# Side-chain swaps in a minibinder against CutA

The starting design was a helical minibinder of 84 residues that laid its first two helices against the divalent-cation tolerance protein CutA from a Flavobacteriales bacterium. No affinity was measured: the structures and outcomes here are all computed predictions.

Target sequence: MIHITFQTRTEEAAEKLAGHLMEKHLLLFPTIDTDHEELTWAGGAIERNRQLLLQGMSKALLYRELESEAYALLGEDLVRMHAVPVVSMDPHAQQVLLEQTAKV

Starting binder sequence: SKNEQAIYILDQIYAALEFGGNYEAADELLKAMINFVDAPEGKEKNNAIDELINVLRAIISDPRASPKTKKLAEELIALLRSMQ

Backbone model:
């Protein structure tokens, strides 16, 4: 199981991606964080950039499909994405993810 | 079910390979898993299990695979054999 994060340029892009991935059963428990700020080093100072995060859960087996679908849908509106392996989860959430995410 | 248990263990092995940068091994595992899931019951399923076991044995012998990944691969082989 993975926890996956998509950083998008706009809230509209995050919502579009969430809808698409849910429709295809690629992502469960999606959340959108609109208060995320990225810090960048520019001209010897910190710059604060508002960023939109779509986050959710899926199978690791679906990661390459999730990446392909996200870039195909959003192109340049997808800033970056990453996933982390979930080392442990409750048995109910595990069963829901196995049953409700797409077959590979 | 045994199928769901196998997919859960396989998902953990795949995550370790893919996110550990062993993309070739991850790709071979994914292909063998698709064949296992899609195979009709009987001889084709047993052949798909045998091919998946061969891929898992290659992972166990891979010096780049972690001890945890190798242990998961051994557990999955035992489960898959119980399904034949």
């Amino acid at each position: 199981m993975i926890h996956i994060t998509f950083q998008t340029r706009t809230e509209e892009a995050a919502e579009k991606l969430a809808g698409h991935l849910m429709e295809k059963h690629l992502l469960l428990f999606p959340t959108i964080d609109t208060d995320h700020e990225e810090l960048t080093w520019a001209g010897g100072a910190i710059e604060r950039n508002r960023q939109l995060l779509l986050q959710g859960m899926s199978k690791a087996l679906l990661y390459r499909e999730l990446e392909s679908e996200a870039y195909a849908l959003l192109g340049e509106d997808l800033v970056r994405m990453h996933a982390v392996p979930v080392v442990s989860m409750d048995p109910h959430a595990q069963q829901v993810l196995l049953e409700q995410t797409a077959k590979v | 079910s045994k199928n769901e248990q196998a997919i859960y263990i396989l998902d953990q092995i795949y995550a370790a390979l893919e996110f550990g940068g062993n993309y070739e091994a991850a790709d071979e595992l994914l292909k063998a898993m698709i064949n296992f899931v899609d195979a009709p019951e009987g001889k084709e399923k047993n052949n798909a299990i045998d091919e998946l076991i061969n891929v898992l044995r290659a992972i166990i012998s891979d010096p780049r695979a972690s001890p945890k990944t190798k242990k998961l691969a051994e557990e999955l082989i035992a489960l898959l054999r119980s399904m034949q």

On binder helix 1, Tyr8 rested against the target's Met1, Gln94 and Leu98, while Leu10, Asp11 and Tyr14 gathered around the target's stretch from Lys59 to Leu61. Further along, Phe19 met the target's Ile2, Tyr63, Ala83 and Pro85. Binder Glu18 and Asp27 both paired with target Arg64, and helix 2 covered target Val104 with Leu30, Met33 and Ile34. Each design below was made from the running best and compared with it.

## 1. I60L

Binder Ile60, on helix 3, had no lasting contact with the target. Swapping it for leucine left predicted affinity about the same, and the starting design remained the running best. Leucine also stayed clear of CutA, which probably explains the indifference.

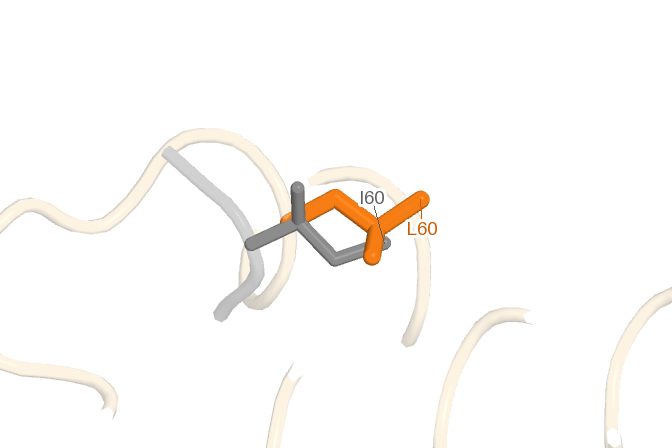
I60L, with the old side chain gray and the new one orange; target residues, blue in the close-ups, are too distant to appear here. Only one of the repeated predictions is pictured each time, with dashes for its possible hydrogen bonds; the text counts only contacts that most of the models share.

## 2. A26D

Ala26, on binder helix 2, only grazed target Arg64. With aspartate there, predicted affinity fell sharply, and the swap was dropped. No reliable bound arrangement emerged. An acid near an arginine can look attractive, but this spot may lack room for a larger, charged group, especially beside the binder's acidic Asp27.

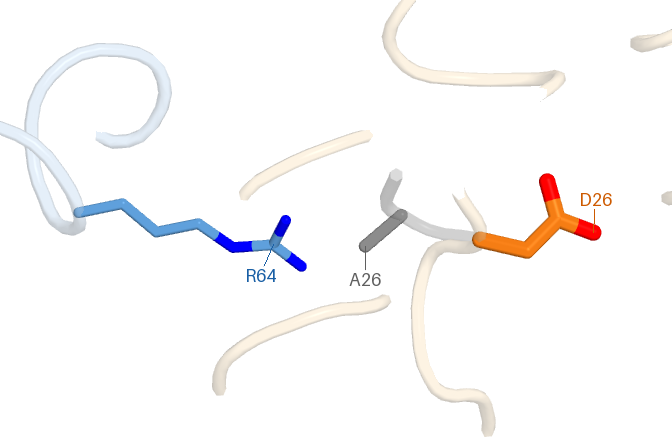
A26D laid onto the earlier design's pose, beside target Arg64.

## 3. L30F and V37T

Two swaps were made on helix 2, where Leu30 lay against target Val104 and Val37 had no stable partner on CutA. Together they brought a predicted gain, and this design became the running best. Phe30 reached target Leu61 as well as Val104, while Thr37 had no steady target contact. The ring may have filled the hydrophobic surface better, but this comparison cannot credit either swap alone.

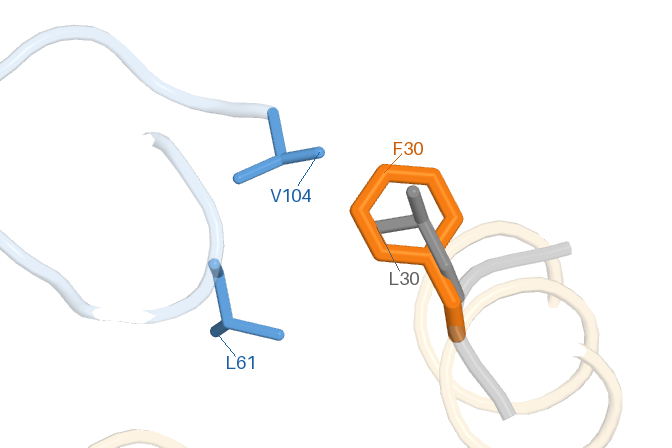
L30F with target Leu61 and Val104.

## 4. L10Y

Tyrosine replaced Leu10, a helix 1 residue that leaned on target Leu61. The result was a large predicted loss, so leucine stayed. The variant could not be placed on CutA with confidence. The likely cause is crowding, since a long, rigid ring could hold the helix away from the target.

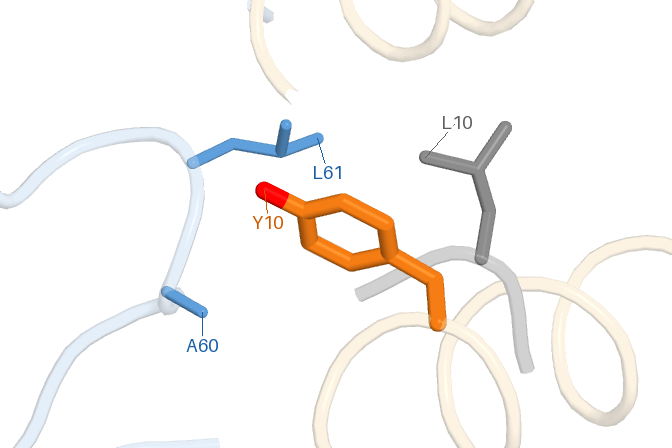
L10Y with target Ala60 and Leu61.

## 5. F19K

In the running best, binder Phe19 touched target Ile2 and Tyr63. Exchanging it for lysine was expected to hurt badly, and the swap was not kept. The modelled complex became uncertain. Lysine probably suited this largely nonpolar patch poorly, because it lacks a broad ring and its charge is costly to bury.

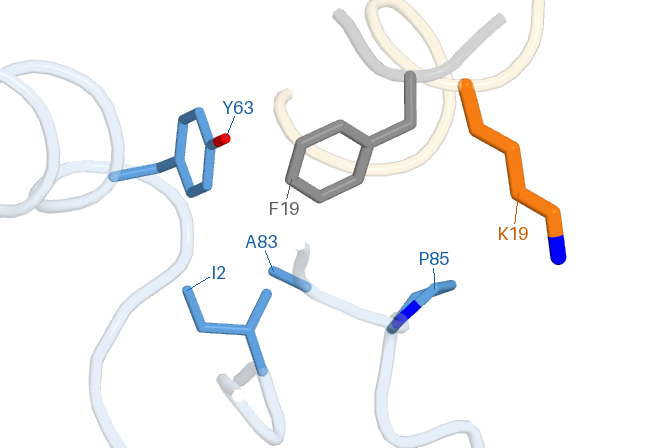
F19K laid onto the earlier design's pose, with target Ile2, Tyr63, Ala83 and Pro85.

## 6. D11N

Binder Asp11 hydrogen-bonded to the backbone of target Met1, Ala60 and Leu61, and also sat against Lys59. When it became asparagine, predicted affinity fell steeply, and aspartate was retained. No convincing docked structure remained. The two side chains are similar in size, so the site probably depends on the carboxylate, which carries a charge and can accept hydrogen bonds at both oxygens.

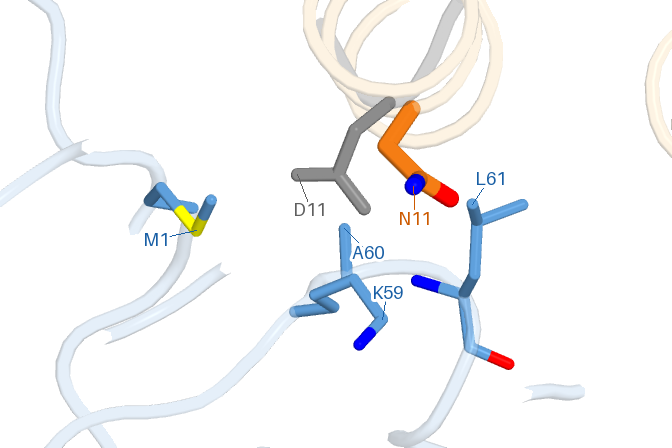
D11N laid onto the earlier design's pose, with target Met1, Lys59, Ala60 and Leu61.

## 7. I34K

Ile34, on helix 2, rested on target Val104 and was swapped for lysine. Predicted affinity rose, and Lys34 joined Phe30 and Thr37 in the running best. Lysine still lay against Val104 and added a hydrogen bond to its backbone. Its carbon chain and charged tip plausibly suit this last residue of the target chain, which offers both a nonpolar side chain and backbone oxygen.

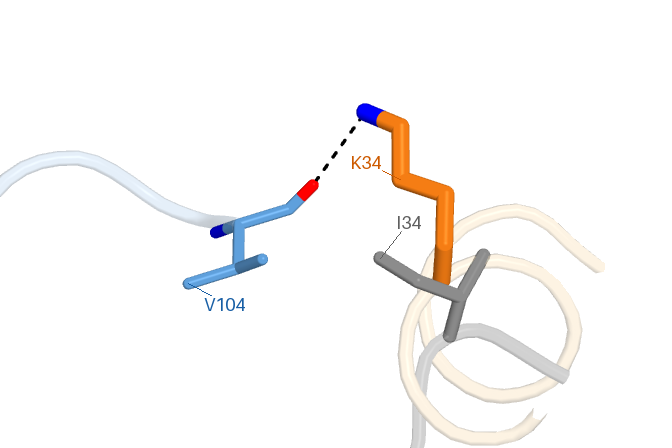
I34K with target Val104.

## 8. L10G

Glycine replaced binder Leu10, removing a side chain that touched target Leu61. This gave a predicted gain and was carried forward. Gly10 hardly reached Leu61, but binder Ile7 now met target Lys59, while binder Met33 lost its contact with target Val104. Taken with the tyrosine result, this suggests that less bulk at position 10 let the helix settle more favorably, even though glycine usually costs a helix some stability.

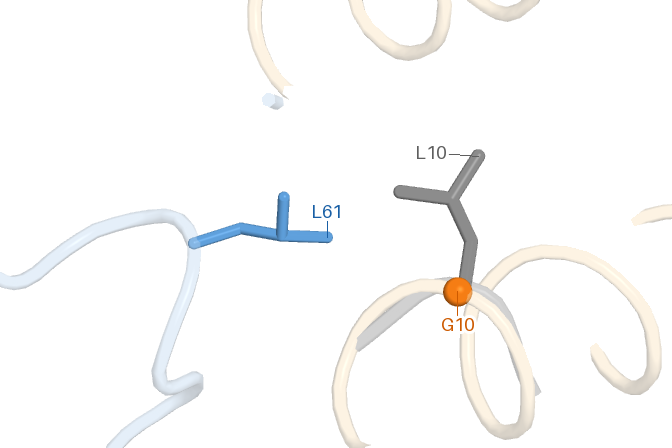
L10G with target Leu61.

## 9. T37I

By now binder Thr37 made two hydrogen bonds, one from its own backbone to target Lys103 and one to the backbone of target Val104. Isoleucine made little difference to predicted affinity, so threonine stayed. Ile37 pressed against the same two residues, while binder Glu4 and Tyr8 lost hydrogen bonds to target Gln95 and Gln94, respectively. Nonpolar contact may have roughly repaid the lost polar bonds.

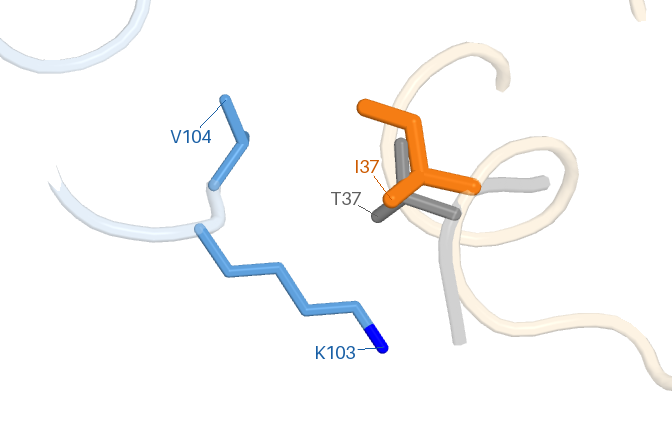
T37I with target Lys103 and Val104.

## 10. D27W

Asp27, on helix 2, formed a salt bridge with target Arg64 and was changed to tryptophan. Predicted affinity held about level, and the running best stood. Trp27 lay against Arg64, and the bond from binder Glu4 to target Gln95 disappeared. Aromatic rings often pair well with arginine, which may have offset the missing salt bridge.

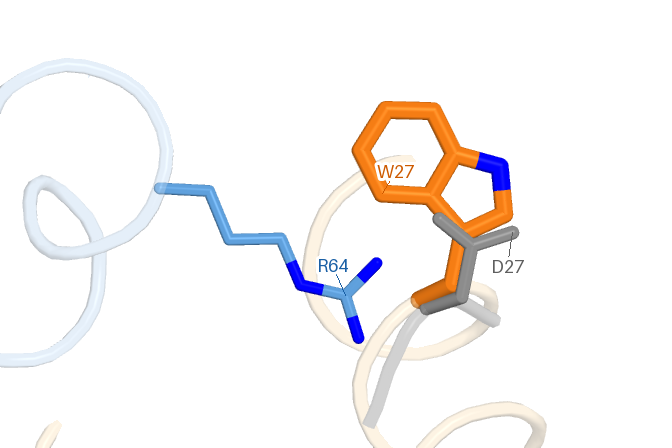
D27W with target Arg64.

## 11. D11W and D38Q

This design changed binder Asp11, with its bonds to the backbone of target Met1, Ala60 and Leu61, and binder Asp38, which only brushed target Lys103 and Val104. The predicted loss was large, and neither swap was kept. The binder no longer had a dependable placement. Tryptophan at position 11 is the likelier cause, given the asparagine result, although D38Q was not tested alone.

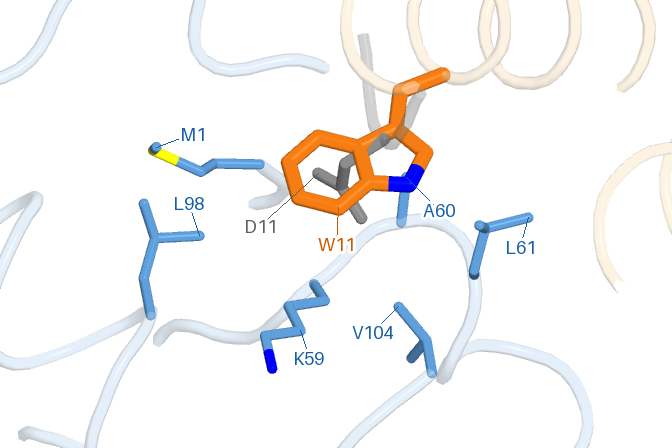
D11W with target Met1, Lys59, Ala60, Leu61, Leu98 and Val104.

## 12. Y8W and E18I

Both swaps lay on helix 1. Tyr8 had touched target Met1, Gln94 and Leu98 and hydrogen-bonded to Gln94, and Glu18 had formed a salt bridge with target Arg64. The pair was expected to hurt greatly and was set aside.

Trp8 kept the same neighbors without the hydrogen bond, and Ile18 found no steady partner. Binder Phe19 also came away from target Ile2, Tyr63 and Ala83. That end of the helix may have lifted when the salt bridge went, or the larger ring at position 8 may have tilted it; the two effects cannot be separated.

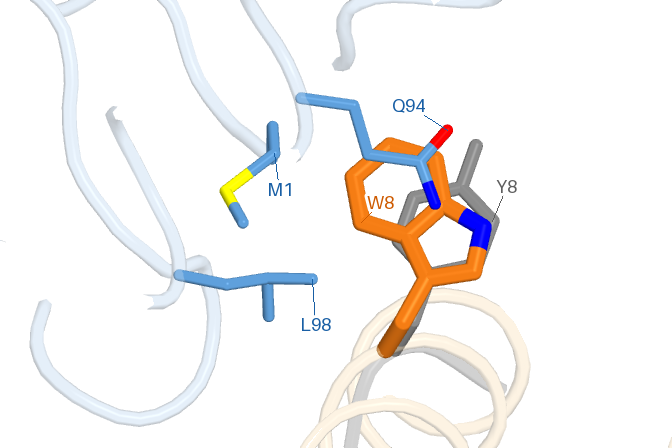
Y8W with target Met1, Gln94 and Leu98.

## 13. F30I

Binder Phe30 spanned target Leu61 and Val104. With isoleucine in its place, predicted affinity fell, and phenylalanine was retained. Ile30 reached only Leu61, and binder Phe19 lost touch with target Ala83. Isoleucine branches close to the backbone, a shape that may have fitted awkwardly here and shifted the binder.

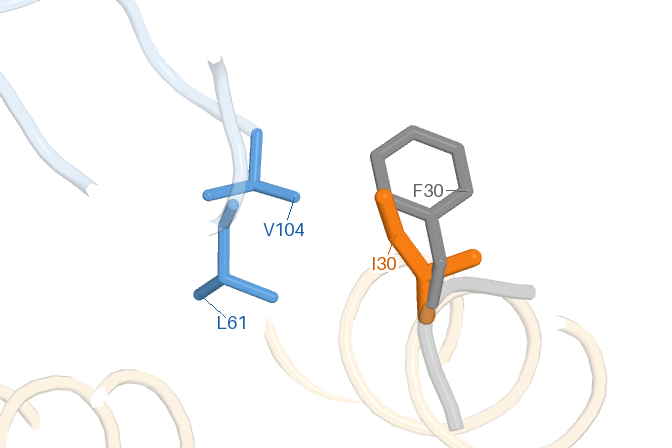
F30I with target Leu61 and Val104.

## 14. I7V

Ile7, on helix 1, sat against target Lys59 and was shortened to valine. Predicted affinity was essentially unchanged, and the swap was not adopted. Valine kept the Lys59 contact, so isoleucine's extra carbon apparently contributed little.

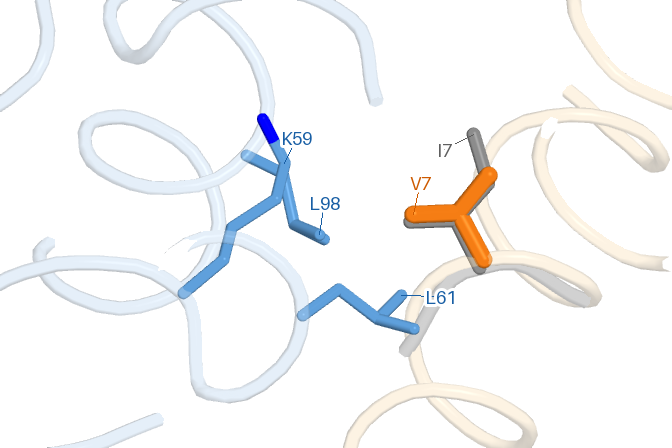
I7V with target Lys59, Leu61 and Leu98.

## 15. Y14K

Binder Tyr14 covered target Ala60 and Leu61 and hydrogen-bonded to target Arg64. Replacing it with lysine produced a predicted loss, so tyrosine stayed.

Lys14 still touched Ala60 and Leu61, but bonded to the Ala60 backbone instead of Arg64. Binder Glu18 lost its salt bridge to Arg64, Phe19 left target Ile2, and Glu4 left target Gln95. New contacts from binder Ile7 to target Leu98 and binder Thr37 to target Lys103 evidently did not compensate. A positive charge near Arg64 probably disturbed the network around it.

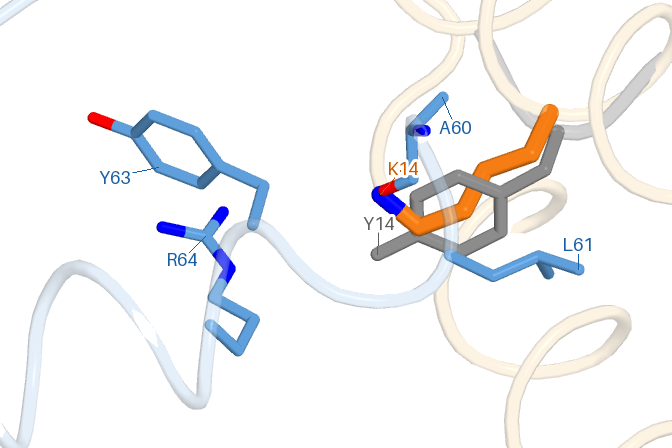
Y14K with target Ala60, Leu61, Tyr63 and Arg64.

## 16. I7Y

Tyrosine was tried in place of binder Ile7, whose partner was target Lys59. Predicted affinity fell, leaving the running best as it was. Tyr7 touched target Lys59, Leu61 and Val104 and bonded to the Val104 backbone. However, binder Tyr8 lost target Leu98, and binder Thr37 traded its hydrogen bond to target Lys103 for simple contact. The ring seems to have gained its contacts by displacing other parts of the interface.

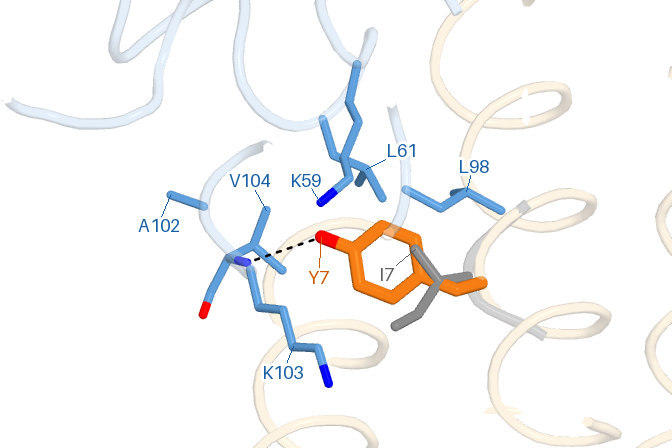
I7Y with target Lys59, Leu61, Leu98, Ala102, Lys103 and Val104.

## 17. F30L

Binder Phe30, lying on target Leu61 and Val104, was returned to the original leucine. The swap was predicted to be about neutral, and Phe30 remained. Like isoleucine, leucine touched only Leu61, so losing Val104 cannot by itself explain design 13, and side-chain shape is the better guess. The result also cautions against crediting the predicted gain in design 3 to phenylalanine alone.

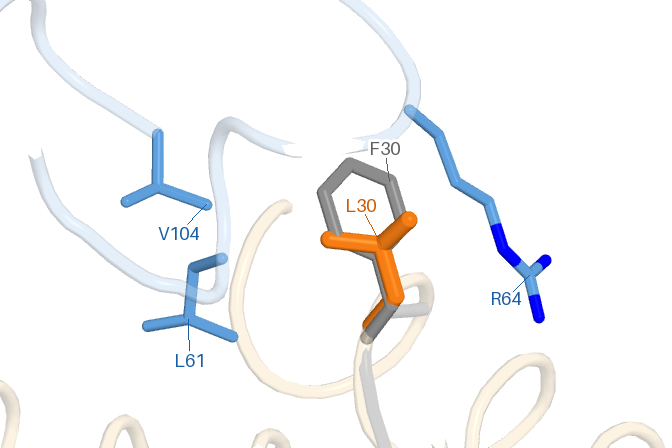
F30L with target Leu61, Arg64 and Val104.

## 18. D38E

Asp38, on helix 2, made only glancing contact with target Lys103 and Val104. Lengthening it to glutamate brought no clear predicted gain or loss, and aspartate was kept. Glu38 merely skimmed Val104, as might be expected at the rim of the interface.

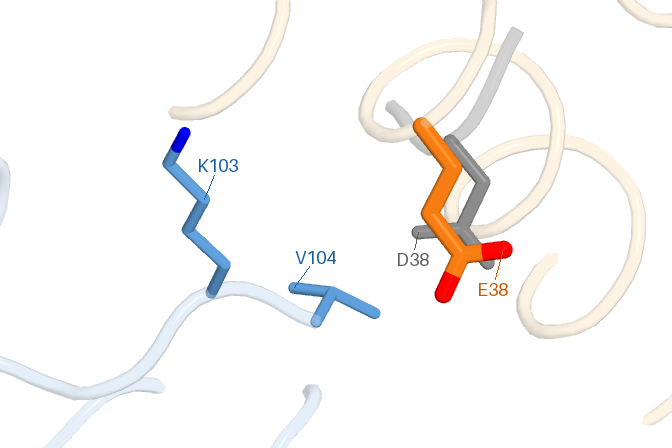
D38E with target Lys103 and Val104.

## The best design and what CutA favors

Design 8 was the best overall. It carried L10G, L30F, I34K and V37T, had a confidently modelled interface, and was predicted to bind far better than the start.

Final binder sequence: SKNEQAIYIGDQIYAALEFGGNYEAADELFKAMKNFTDAPEGKEKNNAIDELINVLRAIISDPRASPKTKKLAEELIALLRSMQ

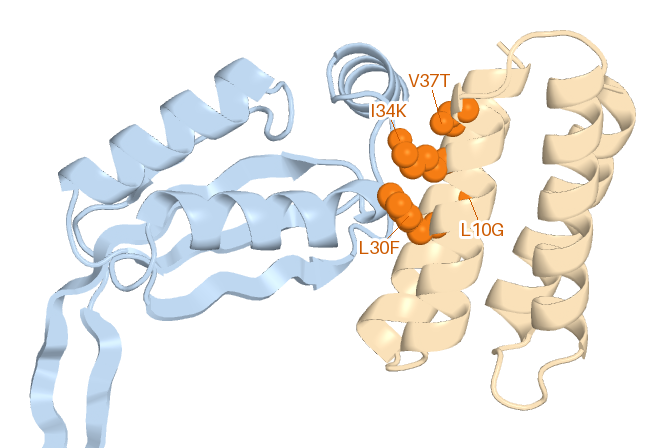
The final complex, with the target pale blue, the binder pale orange and the side chains that differ from the start as orange spheres.

The predictions favor an interface built around binder Asp11, whose carboxylate meets the target backbone at Met1, Ala60 and Leu61. Nearby, they favor little bulk: glycine at binder position 10, and isoleucine or valine at 7. They also favor Tyr14 over target Ala60 and Leu61, and Phe19 on the patch around target Ile2 and Tyr63. Binder Tyr8 and Glu18 are best kept, although they were only changed together.

On helix 2, the predictions favor phenylalanine or leucine at 30 against target Leu61, and lysine at 34 beside target Val104, although its hydrogen bond did not persist in the final model. Binder position 27 accepted aspartate or tryptophan, 37 threonine or isoleucine, and 38 either acid.

The binder changes to avoid, by these predictions, are replacing Asp11 even with asparagine, placing tyrosine at 7 or 10, placing lysine at 14 or 19, and introducing aspartate at 26 or isoleucine at 30.